Student: A histidine on a helix of this target seems to sit in the middle of everything, with several nanobody side chains gathered round it. What are the two proteins?

Tutor: The target is the PH domain of Opy1, from the fission yeast Schizosaccharomyces pombe. The binder is a nanobody, and both are numbered sequentially along the chains shown here.

Target sequence: RVLKSGWLIKKGHATSTKKQLWAVLRRDQLSFYKDEKEYKTKFIFPTQDISAVAYYKEKSPKTFFLYLNEKIIRLIATSNEDAEEWVHVLRSTTG
Starting nanobody: DVQLQASGGGSVQAGGSLRLSCVASQNISDYTLSGWYRQVPGSQRERVALIFNGRPNYAGSVEGRFTISRDNAKNSIYLQMNNLKPEDSAVYYCRAYIGRGYWGQGTQVTVSS

Structure prediction before any mutation:
């Protein structure tokens, strides 16, 4: 069952690289697709591998970070409200 | 197409209580991300409370005074507001994610000192 889906911009470690991806959160995985049709998977992360979700609202109200075992993923939501909702649902699913 | 109908606003003196209700036109569950936001004119709309999978999240300014809850059988989301302050005066909007995000039309809360 899909808990939340929507467009997110994923920013890699190289600051010049941004990818707009269709994110889909299920209880056991967070998946990123090319678009909302979900035919072409770009990334899949088990939710158990997400150790923390960081959100610094005052500095960057649309941006949040996923702490995976060996890396940090920077994600940019479409609005402040969408970011707060992603953060809450991710913390409530991964905690 | 989903509609969210918010109600329960009104005028109250500081220290008073109000209960807001929001009825969804489609079924909701514990996994329906839901909440309340508020807005005063000229300001950005701000989160008051969210609830997902039985876990609430509150803005710091309302924690301990407000309680969000949900009754899935009634397709309803509630905000119990206790010990109201003039700073809580705003239009309150319910929010629910049912396939995508939806907003209610809002209900005015006015707290006088």
């Amino acid at each position: 069952r899909v808990l939340k889906s929507g467009w997110l911009i994923k920013k890699g470690h190289a600051t010049s690289t941004k990818k707009q991806l269709w994110a889909v959160l299920r209880r056991d995985q967070l998946s990123f697709y090319k678009d909302e049709k979900e035919y072409k998977t770009k990334f899949i992360f088990p939710t158990q591998d997400i150790s923390a979700v960081a959100y610094y609202k005052e500095k960057s109200p649309k941006t949040f970070f996923l702490y995976l075992n060996e890396k940090i993923i920077r994600l940019i939501a479409t609005s402040n409200e969408d970011a707060e909702e992603w953060v809450h649902v991710l913390r409530s699913t991964t905690g | 197409d989903v509609q969210l109908q918010a109600s329960g606003g009104g005028s109250v003196q500081a220290g008073g209580s109000l209960r807001l209700s929001c009825v969804a036109s489609q079924n909701i569950s514990d996994y329906t991300l839901s909440g309340w936001y508020r807005q005063v004119p000229g300001s950005q709309r701000e989160r008051v409370a969210l609830i997902f999978n039985g876990r609430p999240n509150y803005a710091g300014s309302v924690e301990g005074r407000f309680t969000i809850s949900r009754d899935n059988a009634k397709n309803s989301i509630y905000l119990q507001m206790n010990n109201l302050k003039p700073e809580d005066s705003a239009v309150y909007y319910c929010r629910a994610y049912i396939g995508r995000g939806y907003w209610g039309q809002g209900t005015q809360v006015t707290v006088s000192s």

Student: So the histidine is the target's His88. How much of this is measured?

Tutor: None of it. The structures are computed, and so is each mutation's effect on binding; whether any of these nanobodies really binds is unknown. The modelled site combines the target's helix around Glu81, Glu85 and His88 with a strand carrying Leu3, Lys4 and Ser5. Each step changes the parent, meaning the best design so far.

Student: Start in CDR2, with leucine 50 to histidine and phenylalanine 52 to leucine together. What happens?

Tutor: In the parent, Leu50 lies against the target's Glu85 and His88, while Phe52 covers Leu3, Val89 and Ser92. The double mutant ranks worse, so the parent stays. The model gives no reliable placement for either new side chain. Losing greasy surface at 50 and an aromatic ring at 52 may both matter, but the pair can't separate them.

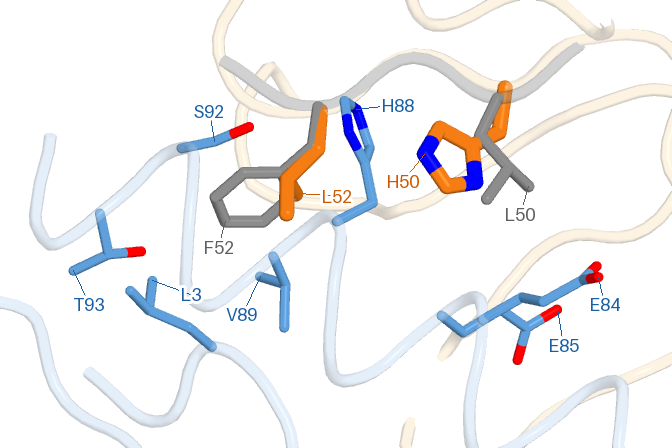
Leucine 50 to histidine and phenylalanine 52 to leucine, laid onto the parent's pose, near the target's Leu3, His88 and Val89; old side chains are gray, new ones orange and target residues blue. Only one of the repeated predictions is pictured each time, with dashes for its possible hydrogen bonds; the text follows the consensus of the predictions, so the two can differ.

Student: Next, leucine 33 to arginine in CDR1 with tyrosine 97 to arginine in CDR3?

Tutor: Leu33 rests on the target's Glu85. Tyr97 contacts Lys4 and hydrogen-bonds to Ser5, through both that residue's side chain and its backbone. Predicted affinity decreases, and the parent is kept. The new contacts can't be read with confidence. One plausible problem is that Arg97 brings positive charge towards the positive Lys4.

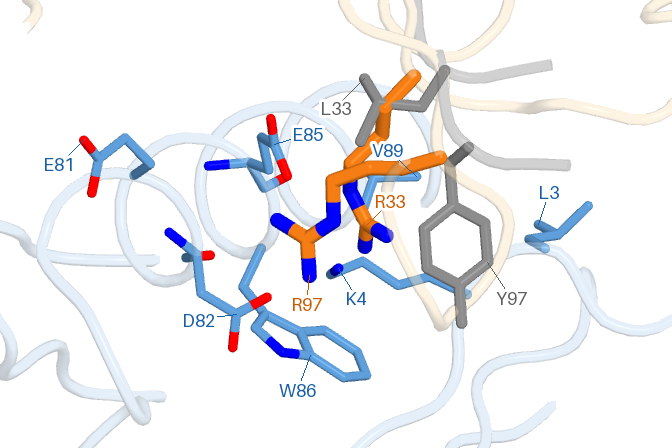
Leucine 33 to arginine and tyrosine 97 to arginine, laid onto the parent's pose, near the target's Lys4, Glu85 and Val89.

Student: And leucine 50 to arginine with arginine 55 to histidine, both in CDR2?

Tutor: Leu50 has the contacts we saw. Arg55 touches the target's Ser92 and hydrogen-bonds to its backbone, while Arg55's own backbone bonds to His88. This pair is predicted to weaken binding, and the parent remains. Neither replacement is placed dependably. Perhaps a charged side chain suits position 50 less than a greasy one, though the histidine could equally be at fault.

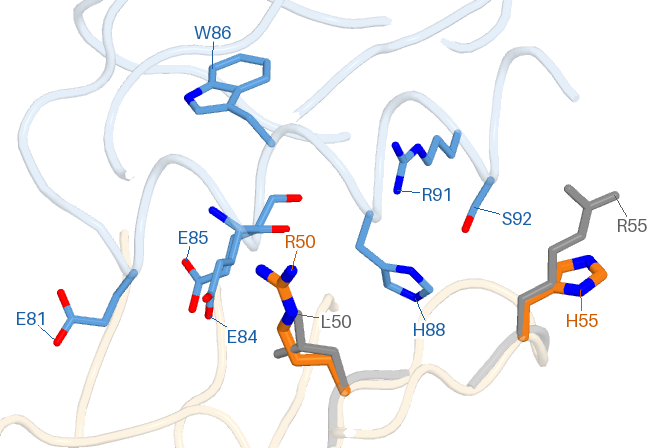
Leucine 50 to arginine and arginine 55 to histidine, laid onto the parent's pose, near the target's Glu85, His88 and Ser92.

Student: What about isoleucine 98 to leucine, in CDR3?

Tutor: Ile98 has no lasting contact with the target. The variant scores level with the parent, which is retained. Leu98 makes no lasting contact either, so a swap between two greasy side chains of similar size probably has little to disturb.

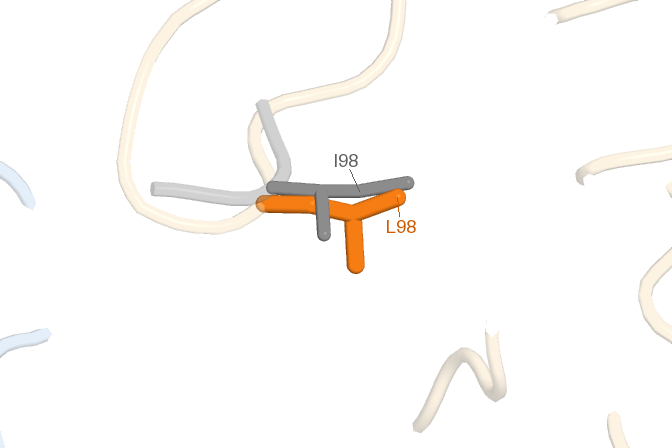
Isoleucine 98 to leucine, with no target residue close enough to be drawn.

Student: Back to position 50, now alone: leucine 50 to tryptophan?

Tutor: That tests the contact with the target's Glu85 and His88 by itself. The variant scores below the parent, which stands. Trp50 has no trustworthy modelled position. It is greasy but much larger than leucine, so it may be too bulky for the space.

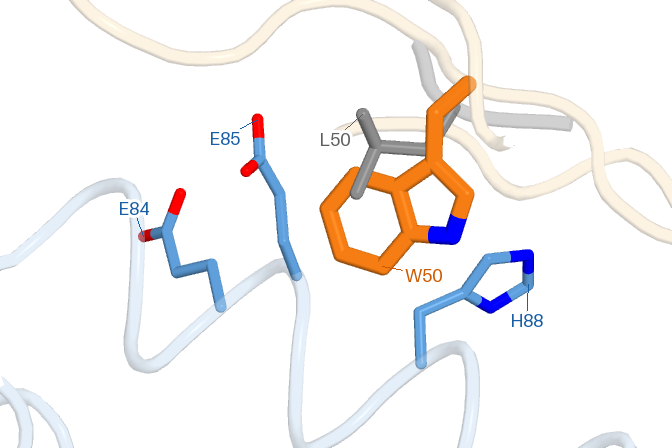
Leucine 50 to tryptophan, laid onto the parent's pose, near the target's Glu84, Glu85 and His88.

Student: And tyrosine 31 to valine, in CDR1?

Tutor: Tyr31 lies over the target's Leu3. With valine there, binding is predicted to weaken, so the parent carries on. The model isn't sure where Val31 goes. Valine is smaller and has no aromatic ring, so it probably covers Leu3 less well.

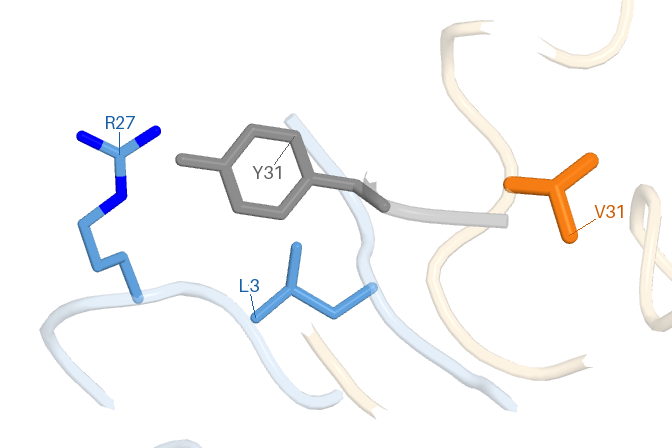
Tyrosine 31 to valine, laid onto the parent's pose, near the target's Leu3 and Arg27.

Student: Now phenylalanine 52 to tyrosine with arginine 95 to lysine?

Tutor: Phe52 covers the target's Leu3, Val89 and Ser92; Arg95, in CDR3, packs against Glu85 and forms a salt bridge with it. The pair ranks worse than the parent, which is kept. The contacts of both newcomers are uncertain. Tyrosine keeps the ring but adds a polar hydroxyl, possibly unwelcome near Leu3 and Val89. Lysine keeps the positive charge, so its share of the loss is unclear.

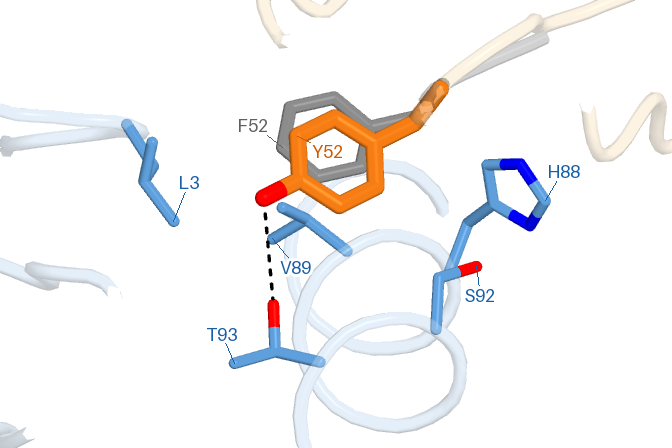
Phenylalanine 52 to tyrosine, from the step that also changes arginine 95 to lysine, near the target's Leu3, Val89 and Ser92.

Student: Then phenylalanine 52 to isoleucine with asparagine 57 to aspartate?

Tutor: Phe52's contacts are as before, and Asn57, also in CDR2, leans on the target's His88. Predicted affinity decreases and the parent stays put. No firm contacts emerge for Ile52 or Asp57. Isoleucine is greasy but lacks the aromatic ring, which may count against it; the aspartate's effect is hidden in the pair.

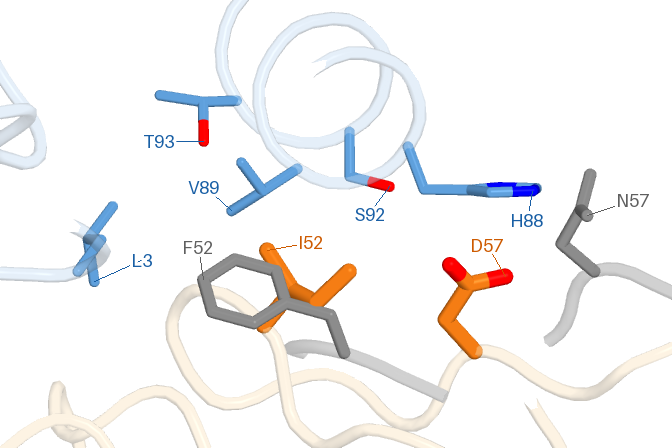
Phenylalanine 52 to isoleucine and asparagine 57 to aspartate, near the target's Leu3, His88 and Val89.

Student: How about leucine 33 to valine with arginine 55 to isoleucine?

Tutor: Leu33 touches the target's Glu85; Arg55 holds Ser92 and, through its backbone, His88. This pair ranks far better, and becomes the new parent. Val33 now reaches the target's Val89 as well as Glu85. Ile55 gives up the side-chain hydrogen bond to Ser92 but keeps its backbone bond to His88 and packs on both residues. Elsewhere, Tyr37 gains a hydrogen bond to the backbone of Glu81, Leu50 touches Glu84, and Arg95 touches Glu81. Added greasy contact may explain the gain, but neither mutation can claim it alone.

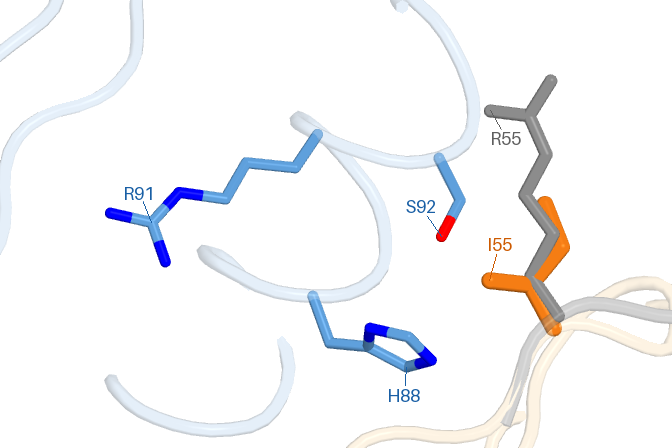
Arginine 55 to isoleucine, from the step that also changes leucine 33 to valine, near the target's His88, Arg91 and Ser92.

Student: With that parent, what does tyrosine 97 to glutamate do?

Tutor: Tyr97 still packs on the target's Lys4 and hydrogen-bonds to Ser5. The glutamate variant scores far below the parent, which holds its place. That is puzzling, since a negative charge might be expected to suit Lys4. The model finds no dependable pose, so the contacts don't explain the drop.

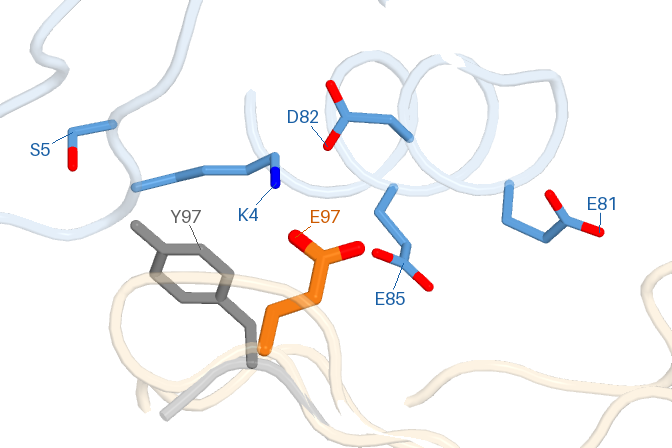
Tyrosine 97 to glutamate, laid onto the parent's pose, near the target's Lys4, Ser5 and Asp82.

Student: And proline 56 to threonine, in CDR2?

Tutor: Pro56 only grazes the target's His88. The change leaves the predicted ranking about where it was, and the parent is unchanged. Thr56 grazes His88 in the same way, so there is little contact to win or lose.

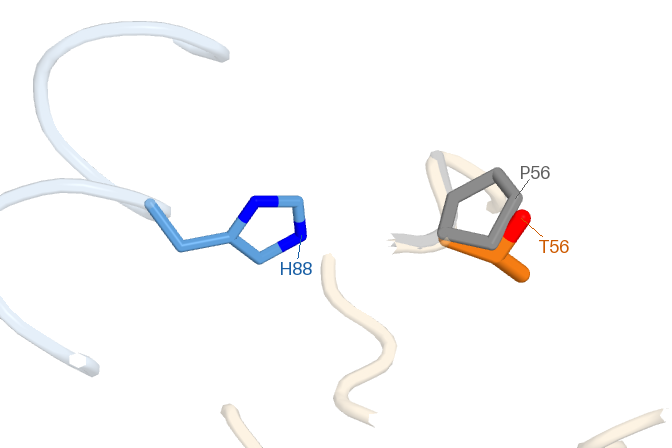
Proline 56 to threonine, near the target's His88.

Student: Position 97 again: tyrosine 97 to phenylalanine?

Tutor: This removes only the hydroxyl from a side chain that packs on the target's Lys4 and bonds to Ser5. Binding is predicted to weaken greatly, so the parent survives. Phe97 still packs on Lys4, but the hydrogen bonds to Ser5 are gone and the whole pose shifts. Without its hydroxyl, the ring probably can't hold this spot.

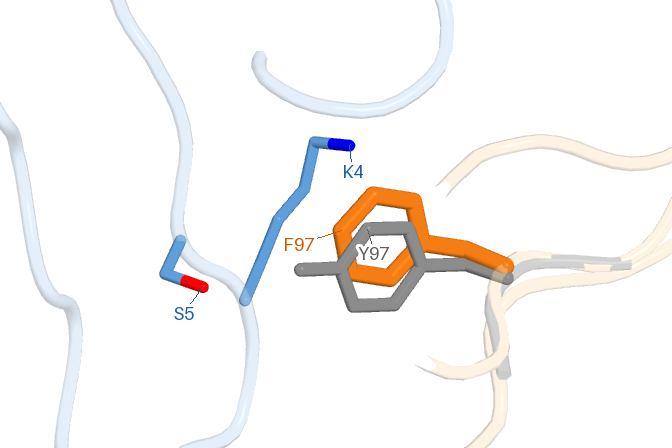
Tyrosine 97 to phenylalanine, near the target's Lys4 and Ser5.

Student: What of proline 56 to leucine with asparagine 57 to leucine?

Tutor: Pro56 grazes the target's His88 and Asn57 packs on it. The double mutant ranks far worse, and the parent is kept. Neither leucine settles into a clear position. Swapping polar Asn57 for a greasy side chain may hurt, but Leu56 could share the blame.

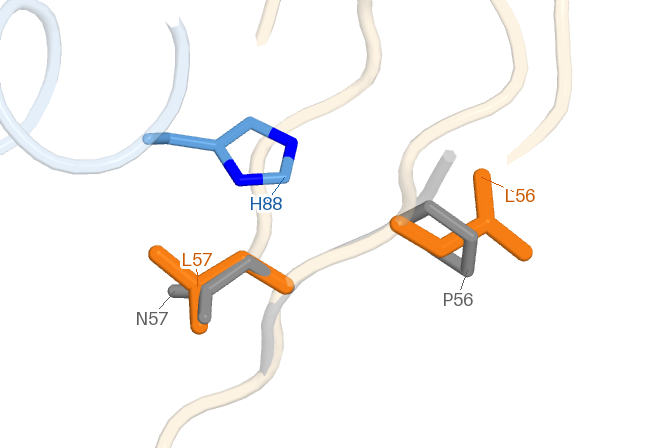
Proline 56 to leucine and asparagine 57 to leucine, laid onto the parent's pose, near the target's His88.

Student: And asparagine 53 to aspartate with asparagine 57 to aspartate?

Tutor: Asn53, in CDR2, has no steady contact, while Asn57 packs on the target's His88. Together they score above the parent and replace it. Asp53 forms a salt bridge with the target's Arg27, and Asp57 stays against His88. The new pairing of opposite charges is the likeliest source of the gain, though Asp57 may contribute.

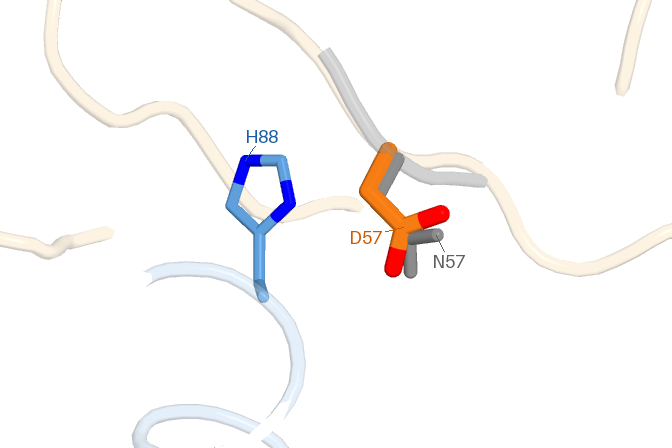
Asparagine 57 to aspartate, from the step that also changes asparagine 53 to aspartate, near the target's His88.

Student: Now tyrosine 97 to aspartate?

Tutor: In this parent, Tyr97 packs on the target's Lys4 and hydrogen-bonds to the backbone of Ser5. Predicted affinity increases, and the aspartate variant becomes the parent. Asp97 trades those contacts for a salt bridge with Lys4, which probably outweighs its closeness to the like-charged Asp82. Glutamate has the same charge but a longer side chain, and was tried on an earlier parent, so charge alone doesn't settle the matter.

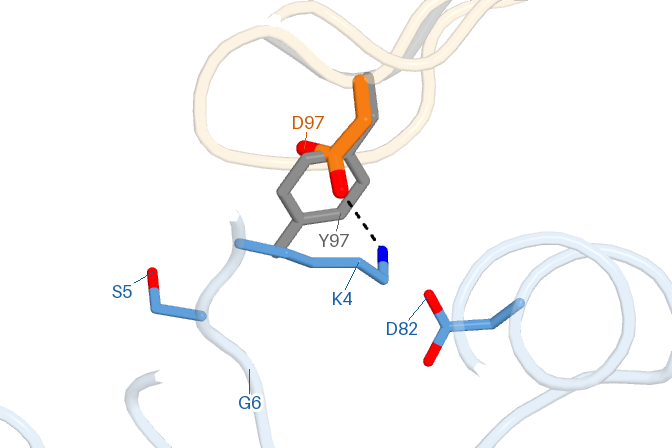
Tyrosine 97 to aspartate, near the target's Lys4, Ser5 and Asp82.

Student: And proline 56 to alanine?

Tutor: Pro56 still just grazes the target's His88. The variant ranks on a par with the parent, which stays. Ala56 makes the same slight contact, consistent with a position that carries little of the interface.

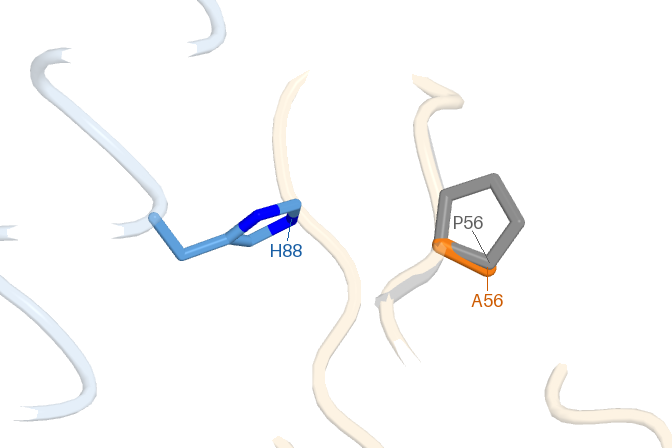
Proline 56 to alanine, near the target's His88.

Student: Which design stands at the end?

Tutor: The one carrying Val33, Asp53, Ile55, Asp57 and Asp97. It ranks far better than the start, and its interface is modelled with confidence.

Final nanobody: DVQLQASGGGSVQAGGSLRLSCVASQNISDYTVSGWYRQVPGSQRERVALIFDGIPDYAGSVEGRFTISRDNAKNSIYLQMNNLKPEDSAVYYCRADIGRGYWGQGTQVTVSS

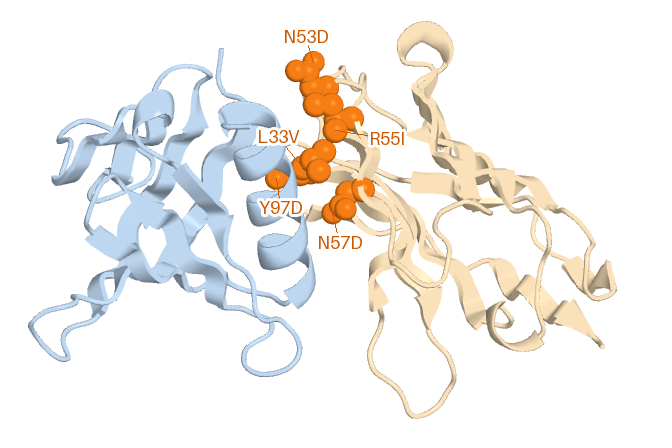
The whole final complex, with the target pale blue, the nanobody pale orange and the side chains that differ from the start shown as orange spheres.

Student: So what does this target want from a binder?

Tutor: The predictions favor a greasy centre ringed by matched charges. Around the target's Leu3, Val89 and His88, they favor keeping Tyr31, Leu50 and Phe52, with valine at 33 and isoleucine at 55. Tryptophan at 50 and valine at 31 each weaken predicted binding alone; the evidence on 52 comes only from pairs, as does the support for Val33 and Ile55.

For charge, the model pairs the nanobody's Arg95 with the target's Glu85, Arg47 with Glu84, Asp53 with Arg27 and Asp97 with Lys4. Position 97 is the most exacting: aspartate is favored, while glutamate and phenylalanine fare far worse, each judged against its own parent. Asparagine or aspartate seems to suit 57, but no step tests it alone. Positions 56 and 98 tolerate small changes.

What to avoid, then, is extra bulk at 50, lost aromatic cover at 31, and any assumption that the right charge is enough without the right length.